# Fitting a helical minibinder to TsaE

This site poses a problem of mixed chemistry: aromatic and aliphatic side chains lie among charged groups and exposed backbone, and a binder must cover the greasy parts without stranding the polar ones. The target is the tRNA threonylcarbamoyladenosine biosynthesis protein TsaE from Verrucomicrobiota, and the binder has 70 residues.

Target sequence: MEINSATILTALRQGLTTQSVADTHHIASVFAEALPVNCTLALYGDLGSGKTTFIAGLARAWDIHEPVTSPTFAIMNIYQGTRTLMHIDAYRLTSPSQFDALGIEEWLTPPFCLAIEWPEKVGSCLPQEAWKLHFTITAEQAHRVELH

Starting binder: PTEDERLRVTDEQVVEARGAVAEGTGGDPILIAYFDELVAATRAALAAGDLQTWRRLARQFHLLRRRFVR

The two are predicted to dock like this:
């Protein structure tokens, strides 16, 4: 299957399997080209399913040189590249009001990407236009990413 | 003033911002812990001379400060 900016959305809607960090970074970089200038991404999936690796791949595509990892304060990190990447990991939140209290909308100056891991914790605060990506573990070293 | 001078995180700012976060979040322990971890990481990055990390974290500190300190 040929994966490029013209085919990536169709391929992701069917689901793509990855077997390495490099595979995930490549798919993410092509997906980055297909995204609108301003976007919100909701990344669903269990721990270790490739969500943060995918976000790191997007960051590389947007010329962000800092490591994008799960830091000790994993609620919010903001990175600057060809667009602003705001990475939110909602795993430890217990209510949508905690997300709302962060006031992130005041910082979303175009061009931006808001990437939210564990979006089920955000509830009705999740923008309706968010792109929804689902990550699953299919084998010990294989993952699947699907755009819903 | 330079951007690095504007990014300075003072003890007075931390005390004021922490109080504002506690008030604005109803004392939410998860958000207060996040604030404390952000401050600690910001100070550690500066102490290590990791200026790229320090600038990123200091900007996040001032984002939260502006959000909660009128």
């Amino acid at each position: 299957m040929e994966i490029n900016s013209a085919t990536i959305l169709t391929a992701l809607r069917q689901g793509l399997t990855t077997q390495s960090v490099a595979d995930t970074h490549h798919i993410a970089s092509v997906f980055a080209e297909a995204l609108p200038v301003n976007c919100t991404l909701a990344l669903y999936g269990d721990l270790g399913s490739g969500k943060t690796t995918f976000i790191a791949g997007l960051a590389r595509a947007w010329d962000i040189h800092e490591p994008v990892t799960s830091p000790t304060f994993a609620i919010m990190n903001i990175y600057q590249g060809t667009r602003t990447l705001m990475h939110i990991d909602a795993y430890r939140l217990t209510s949508p009001s905690q997300f709302d209290a962060l006031g992130i909308e005041e910082w979303l100056t175009p061009p931006f990407c808001l990437a939210i891991e564990w979006p089920e914790k955000v509830g009705s605060c999740l923008p309706q236009e968010a792109w929804k990506l689902h990550f699953t573990i299919t084998a010990e070293q294989a993952h699947r990413v699907e755009l819903h | 003033p330079t951007e690095d001078e504007r990014l300075r995180v003072t003890d007075e700012q931390v005390v004021e911002a922490r109080g504002a976060v506690a008030e604005g979040t109803g004392g939410d322990p998860i958000l207060i812990a996040y604030f404390d971890e952000l401050v600690a990481a910001t100070r550690a990055a500066l102490a290590a001379g990791d200026l790229q990390t320090w600038r990123r974290l200091a900007r996040q500190f001032h984002l939260l400060r502006r959000r909660f300190v009128r």

All structures and binding effects here are computed, and only experiments could confirm them. Each round edits the best binder so far, called the template, and is judged against it.

## Round 1: L63I

With L63I, the binder is expected to bind less tightly. L63, on binder helix 4, rests against the target's W107, whereas isoleucine only grazes target I78 and E106. The salt bridge from binder R67 to E106 also disappears. Branching nearer the backbone probably fits this spot less well, and leucine stays.

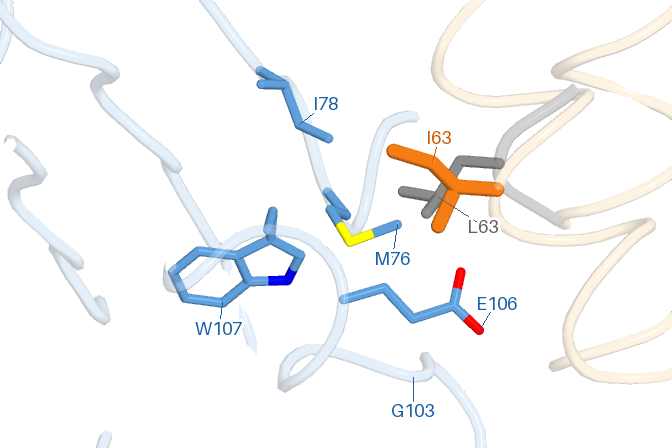
L63I, with the old side chain in gray, the new one in orange, and target residues including I78, E106 and W107 in blue. In every panel, a dashed line is a polar contact in that particular model; the text follows the consensus of the predictions, so the two can differ.

## Round 2: R67H

No effect on affinity is expected from R67H. On helix 4, R67 hydrogen-bonds to the target's A101 backbone, touches G103 and pairs with E106. Histidine keeps the backbone bond and lies against L102, G103 and E106, so added packing may offset the lost salt bridge. The template keeps arginine.

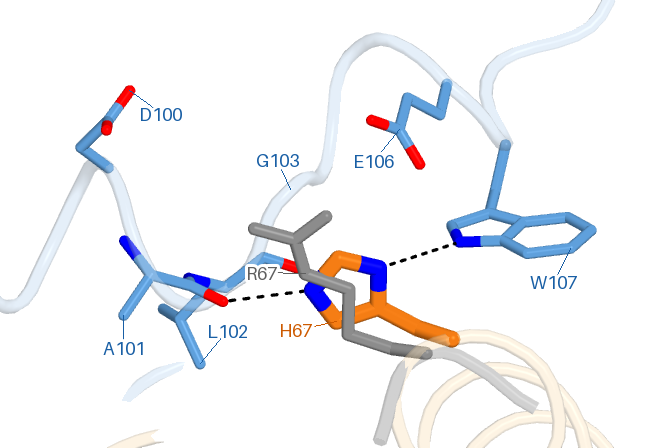
R67H beside target A101, L102, G103 and E106.

## Round 3: R56Y and F68L

R56Y and F68L are evaluated together, and the result is a far looser predicted binder than the template. Both sit on helix 4. R56 pairs with the target's E66, hydrogen-bonds to N77 and contacts I78 and Y79, while binder F68 just brushes target A101. The variant cannot be placed reliably, so neither edit can be singled out, and both are dropped.

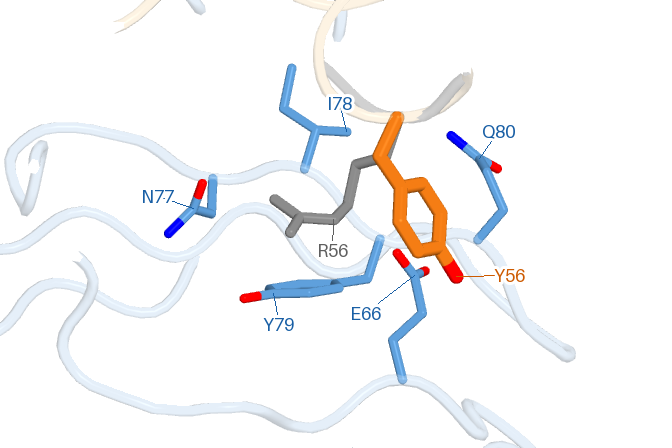
R56Y, overlaid on the template's pose, near target E66, N77, I78 and Y79.

## Round 4: A33E

A33E seems binding-neutral in the prediction. A33, on helix 3, has no lasting contact with the target, and glutamate reaches the target's R92 to form a salt bridge. Such a pair may only repay the cost of taking its charges partly out of water. The edit is not carried forward.

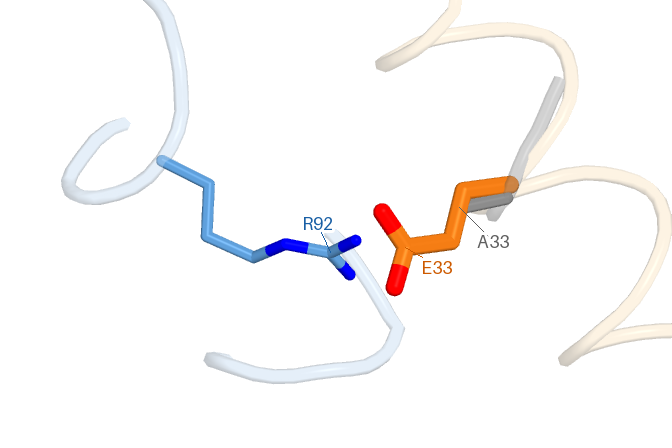
A33E beside target R92.

## Round 5: I30N, A41I and L64Y

With I30N, A41I and L64Y, the binder is expected to bind far less tightly. I30, on helix 3, skims the target's I75, R92, L93, T94 and Q98. Binder A41 (helix 3) and L64 (helix 4) make no steady contact. No dependable pose emerges, and these sparse contacts do not explain so large a loss. The template stands.

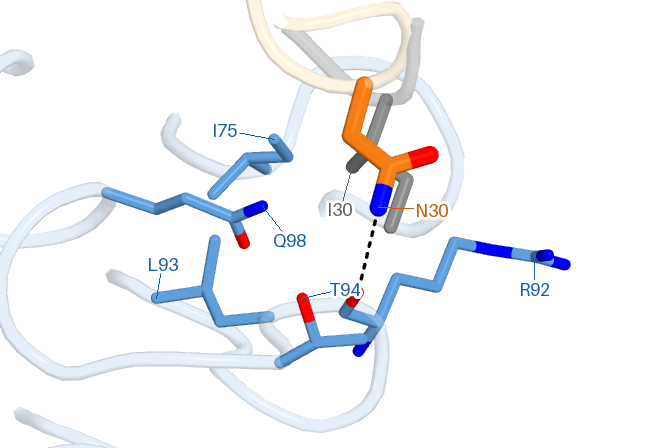
I30N among target I75, R92, L93, T94 and Q98.

## Round 6: R67V

The predicted effect of R67V on affinity is strongly detrimental. The variant's placement is uncertain, but valine is short and has no side-chain donor to replace arginine's bonds to target A101 and E106. Since histidine is tolerated here, reach and hydrogen bonding probably matter more than a full positive charge. Valine is rejected.

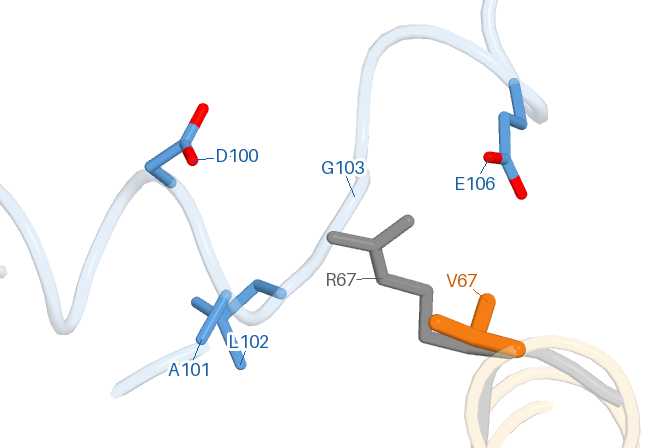
R67V, overlaid on the template's pose, near target A101, G103 and E106.

## Round 7: R56F and L57E

Here R56F and L57E are evaluated, and the result is a tighter predicted binder than the template. F56 gives up arginine's polar bonds and lays its ring against the target's E66, N77 and Y79. Next door on helix 4, L57 grazes N77, while E57 has no steady partner.

The surroundings also adjust. Binder R59 takes over the salt bridge to E66 and bonds to the target's I78 backbone, and binder L63 meets I78. Binder Q52 leaves E66, and Q60 loses its bond to the target's M76 backbone. The gain may come from adding aromatic packing while E66 stays paired, though neither edit is isolated. Both enter the template.

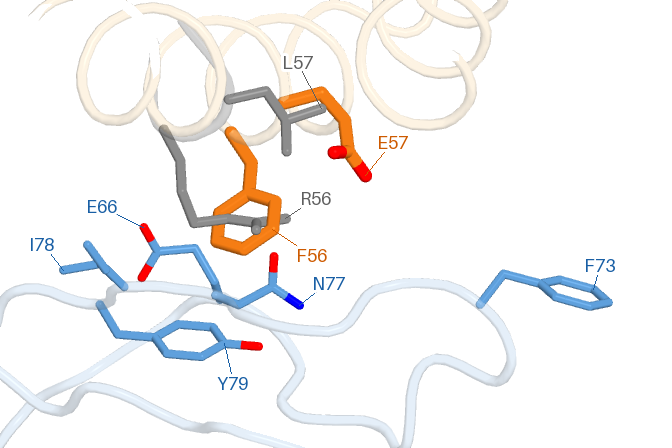
R56F and L57E with target E66, N77, I78 and Y79.

## Round 8: Q60Y and L63F

As modelled, Q60Y with L63F seems to hurt binding badly. In the template, these helix 4 residues meet a target strand: Q60 touches N77 and hydrogen-bonds to the I78 backbone, and L63 leans on I78. The variant finds no convincing pose, perhaps because two rings crowd a closely fitted patch. Neither edit is kept.

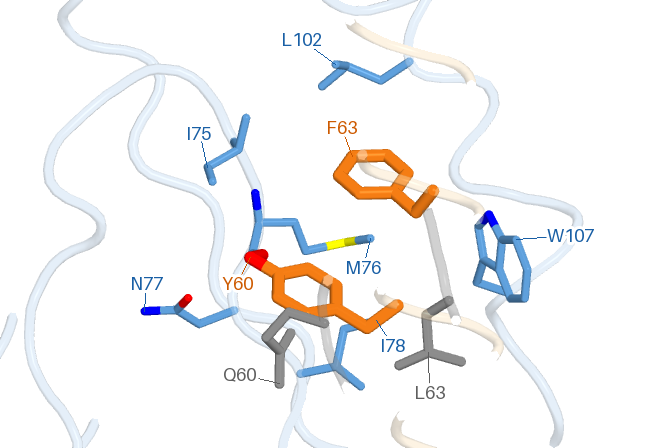
Q60Y and L63F near target M76, N77, I78 and W107.

## Round 9: E37F

With E37F, the binder is expected to bind much more weakly. E37, on helix 3, lies against the target's F73 and, in this template, forms a salt bridge with R92. Phenylalanine cannot supply that charge, and leaving R92 unpaired may be the cost, though there is no trustworthy pose to check. The template is unchanged.

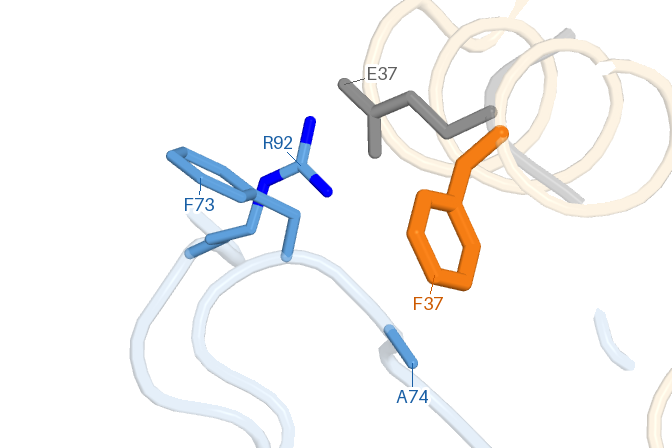
E37F, overlaid on the template's pose, near target F73, A74 and R92.

## Round 10: Y34W, F56D and R59S

The computed effect of Y34W, F56D and R59S on affinity is severely detrimental, and the binding pose is unresolved. Y34, on helix 3, covers the target's A74 and I75 and bonds to its M76 backbone, while binder F56 and R59 both engage target E66. Tryptophan lacks the hydroxyl, aspartate could repel E66, and serine cannot form the salt bridge. Any of these could contribute, and all are discarded.

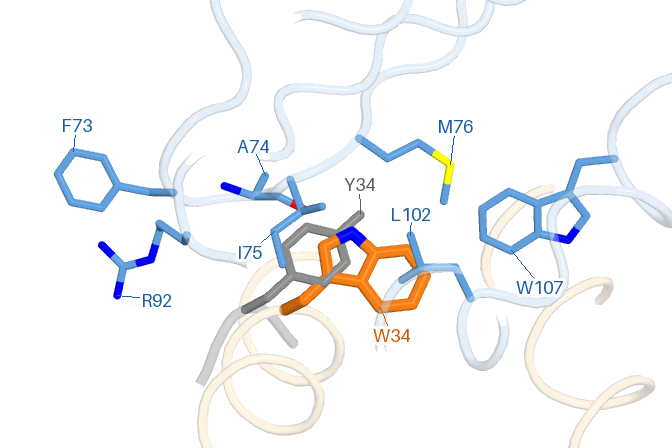
Y34W near target A74, I75, M76 and L102.

## Round 11: R67H

R67H is evaluated on the current template, and the result is a tighter predicted binder. Arginine here only touches the target's W107. Histidine hydrogen-bonds to W107 and the L102 backbone, and nestles against G103, E106 and W107. Elsewhere, binder T25 meets target A101, and binder R59 loses its bond to the I78 backbone.

In round 2, histidine displaces a well-connected arginine. Here there is less to give up, which may explain the different outcome. H67 joins the template.

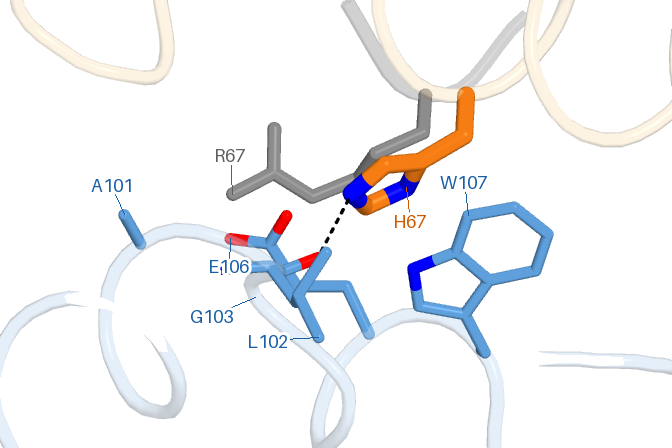
R67H with target L102, G103, E106 and W107.

## Round 12: I30E and Y34N

In the prediction, I30E with Y34N seems to hurt binding greatly. Binder I30 now rests on target T94, and Y34 still covers target A74 and I75 and bonds to the M76 backbone. The variant has no reliable pose. Glutamate is less greasy than isoleucine and asparagine much shorter than tyrosine, so lost packing is a plausible cause. Both edits are dropped.

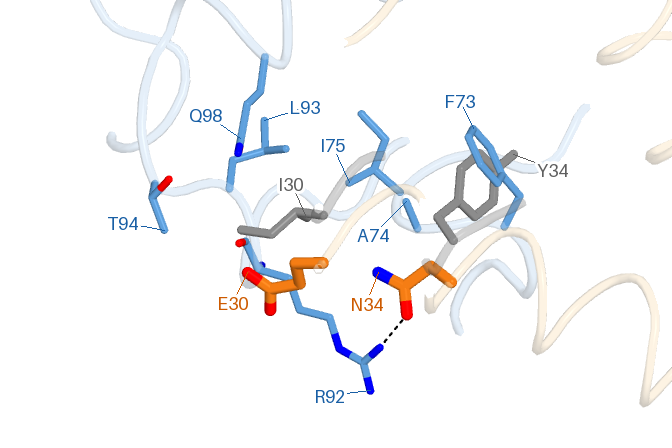
Y34N and I30E near target A74, I75, R92 and T94.

## Round 13: Q13K, E37F and L46K

With Q13K, E37F and L46K, the binder is expected to bind far less tightly. F37 settles against the target's F73 and A74, but the salt bridge to R92 goes, as does binder T25's contact with A101. Positions 13 (helix 2) and 46 (helix 3) have no steady target contact before or after. An unpaired R92 is again a suspect, although the lysines cannot be cleared. The template stays.

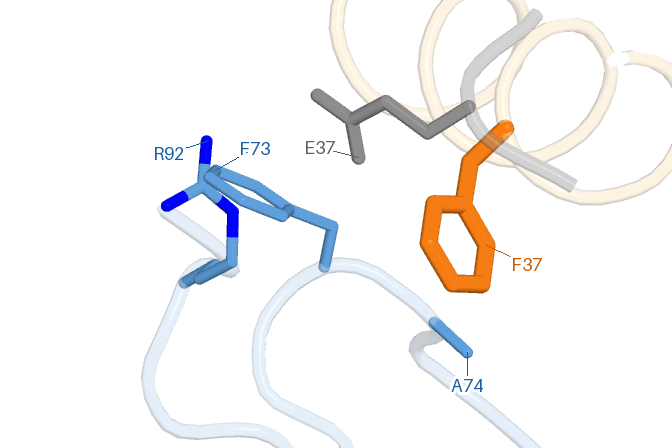
E37F beside target F73, A74 and R92.

## Round 14: P1M, A33E and E37F

The predicted effect of P1M, A33E and E37F on affinity is beneficial. F37 covers the target's P71, F73 and A74, while E33, one helical turn away, touches F73 and inherits the salt bridge to R92. Position 1, in a loop, has no steady contact either way.

Binder I30, Y34 and L63 gain contacts with target R92, L102 and W107, respectively. Binder T25 leaves A101, and W107 loses its contact with binder L64 and its hydrogen bond to H67.

On earlier templates, A33E alone is predicted to be neutral and E37F alone very harmful. Together they probably divide the work, with E33 satisfying the charge so that position 37 can carry a ring. P1M is not tested separately, and all three edits enter the template.

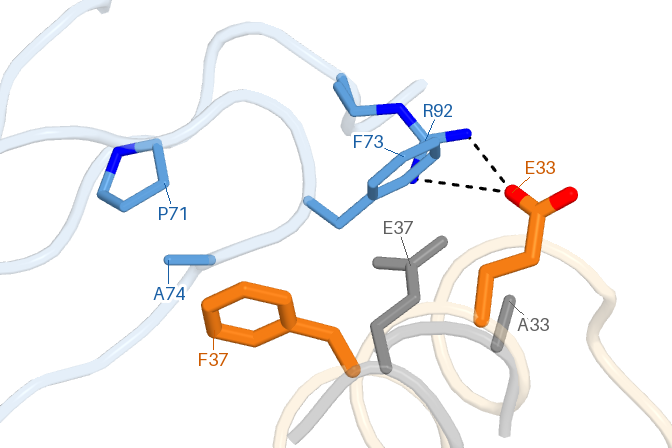
E37F and A33E with target P71, F73, A74 and R92.

## Round 15: R59K

R59K is the edit under evaluation, and it gives a far looser predicted binder than the template. R59, on helix 4, pairs with the target's E66, but lysine holds no steady contact, and binder F37 also slips off target P71. Charge alone appears insufficient: E66 may need arginine's longer reach and broader hydrogen-bonding tip. Arginine stays.

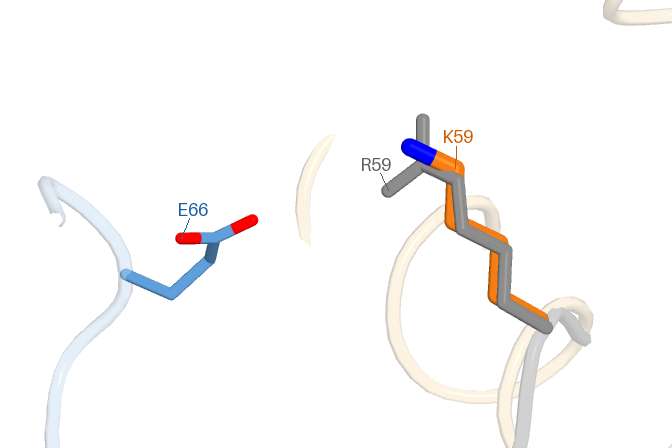
R59K beside target E66.

## Round 16: F68M

As computed, F68M seems to hurt binding sharply. Both side chains merely graze the target's A101, so local contacts do not explain it. Farther away, binder Y34 loses its M76 backbone bond and its L102 contact, and binder I30 leaves R92. New contacts from binder L31 to target L102 and from R59 to the I78 backbone apparently do not compensate. F68 may help position the helices, and it is retained.

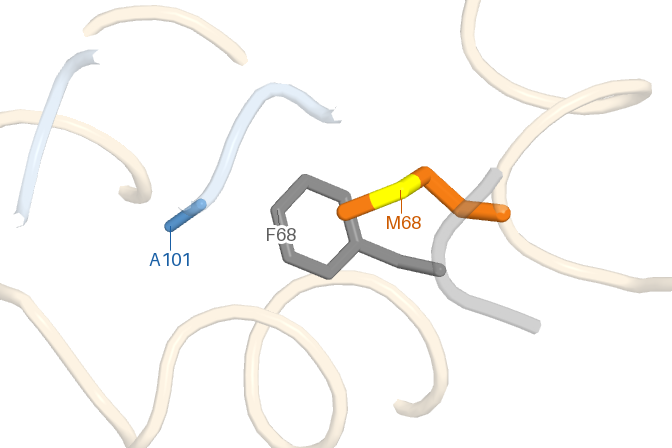
F68M beside target A101.

## Round 17: F56V and Q60W

With F56V and Q60W, the binder is expected to bind much less tightly, and no credible pose is found. Valine probably cannot span the target's E66, N77 and Y79 as phenylalanine does, and tryptophan replaces the slim amide that bonds to the I78 backbone. Their effects cannot be separated, and neither is kept.

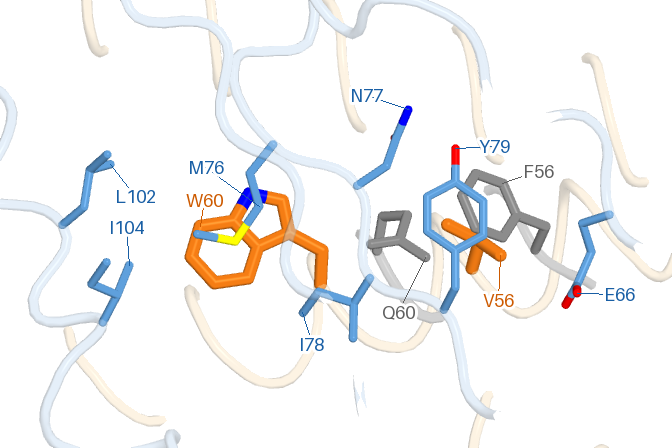
Q60W and F56V near target E66, N77, I78 and Y79.

## The final design

The best design is the template from round 14, carrying P1M, A33E, E37F, R56F, L57E and R67H. It is predicted to bind far more tightly than the starting binder, through a confidently modelled interface.

Final binder: MTEDERLRVTDEQVVEARGAVAEGTGGDPILIEYFDFLVAATRAALAAGDLQTWRFEARQFHLLRRHFVR

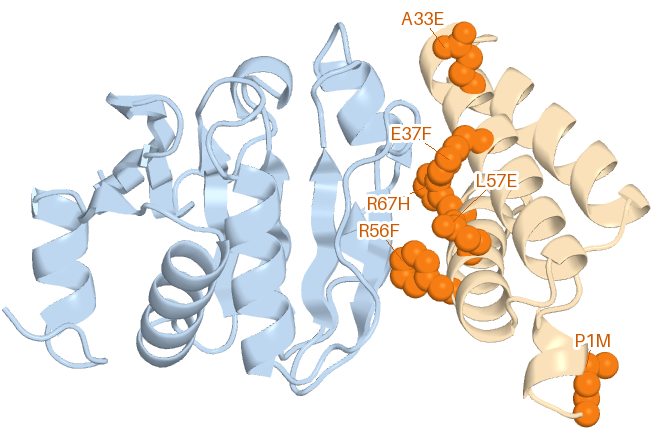
The final complex, with the target in pale blue, the binder in pale orange, and side chains that differ from the start as orange spheres.

## What this target wants

On binder helix 3, the predictions favor aromatic rings over the target's P71 to I75 loop: tyrosine at 34, which also bonds to the M76 backbone, and phenylalanine at 37, provided a glutamate at 33 pairs with target R92. Nearby, binder I30 rests on R92, while D28 and L31 hold target Q98.

On helix 4, they favor phenylalanine at 56 against target N77 and Y79, arginine at 59 for E66, glutamine at 60 for the I78 backbone, and leucine at 63 against I78 and W107. Histidine at 67 suits the stretch from target A101 to E106, hydrogen-bonding to both in the final model. Phenylalanine is preferred at 68 despite its slight contact.

The predictions argue against leaving target R92 or E66 without a charged partner, and against beta-branched residues at binder positions 63 and 67. Replacing binder Y34 or Q60 also looks risky, though that evidence comes only from combined edits. Even swaps as mild as R59K and F68M are expected to cost a great deal of affinity.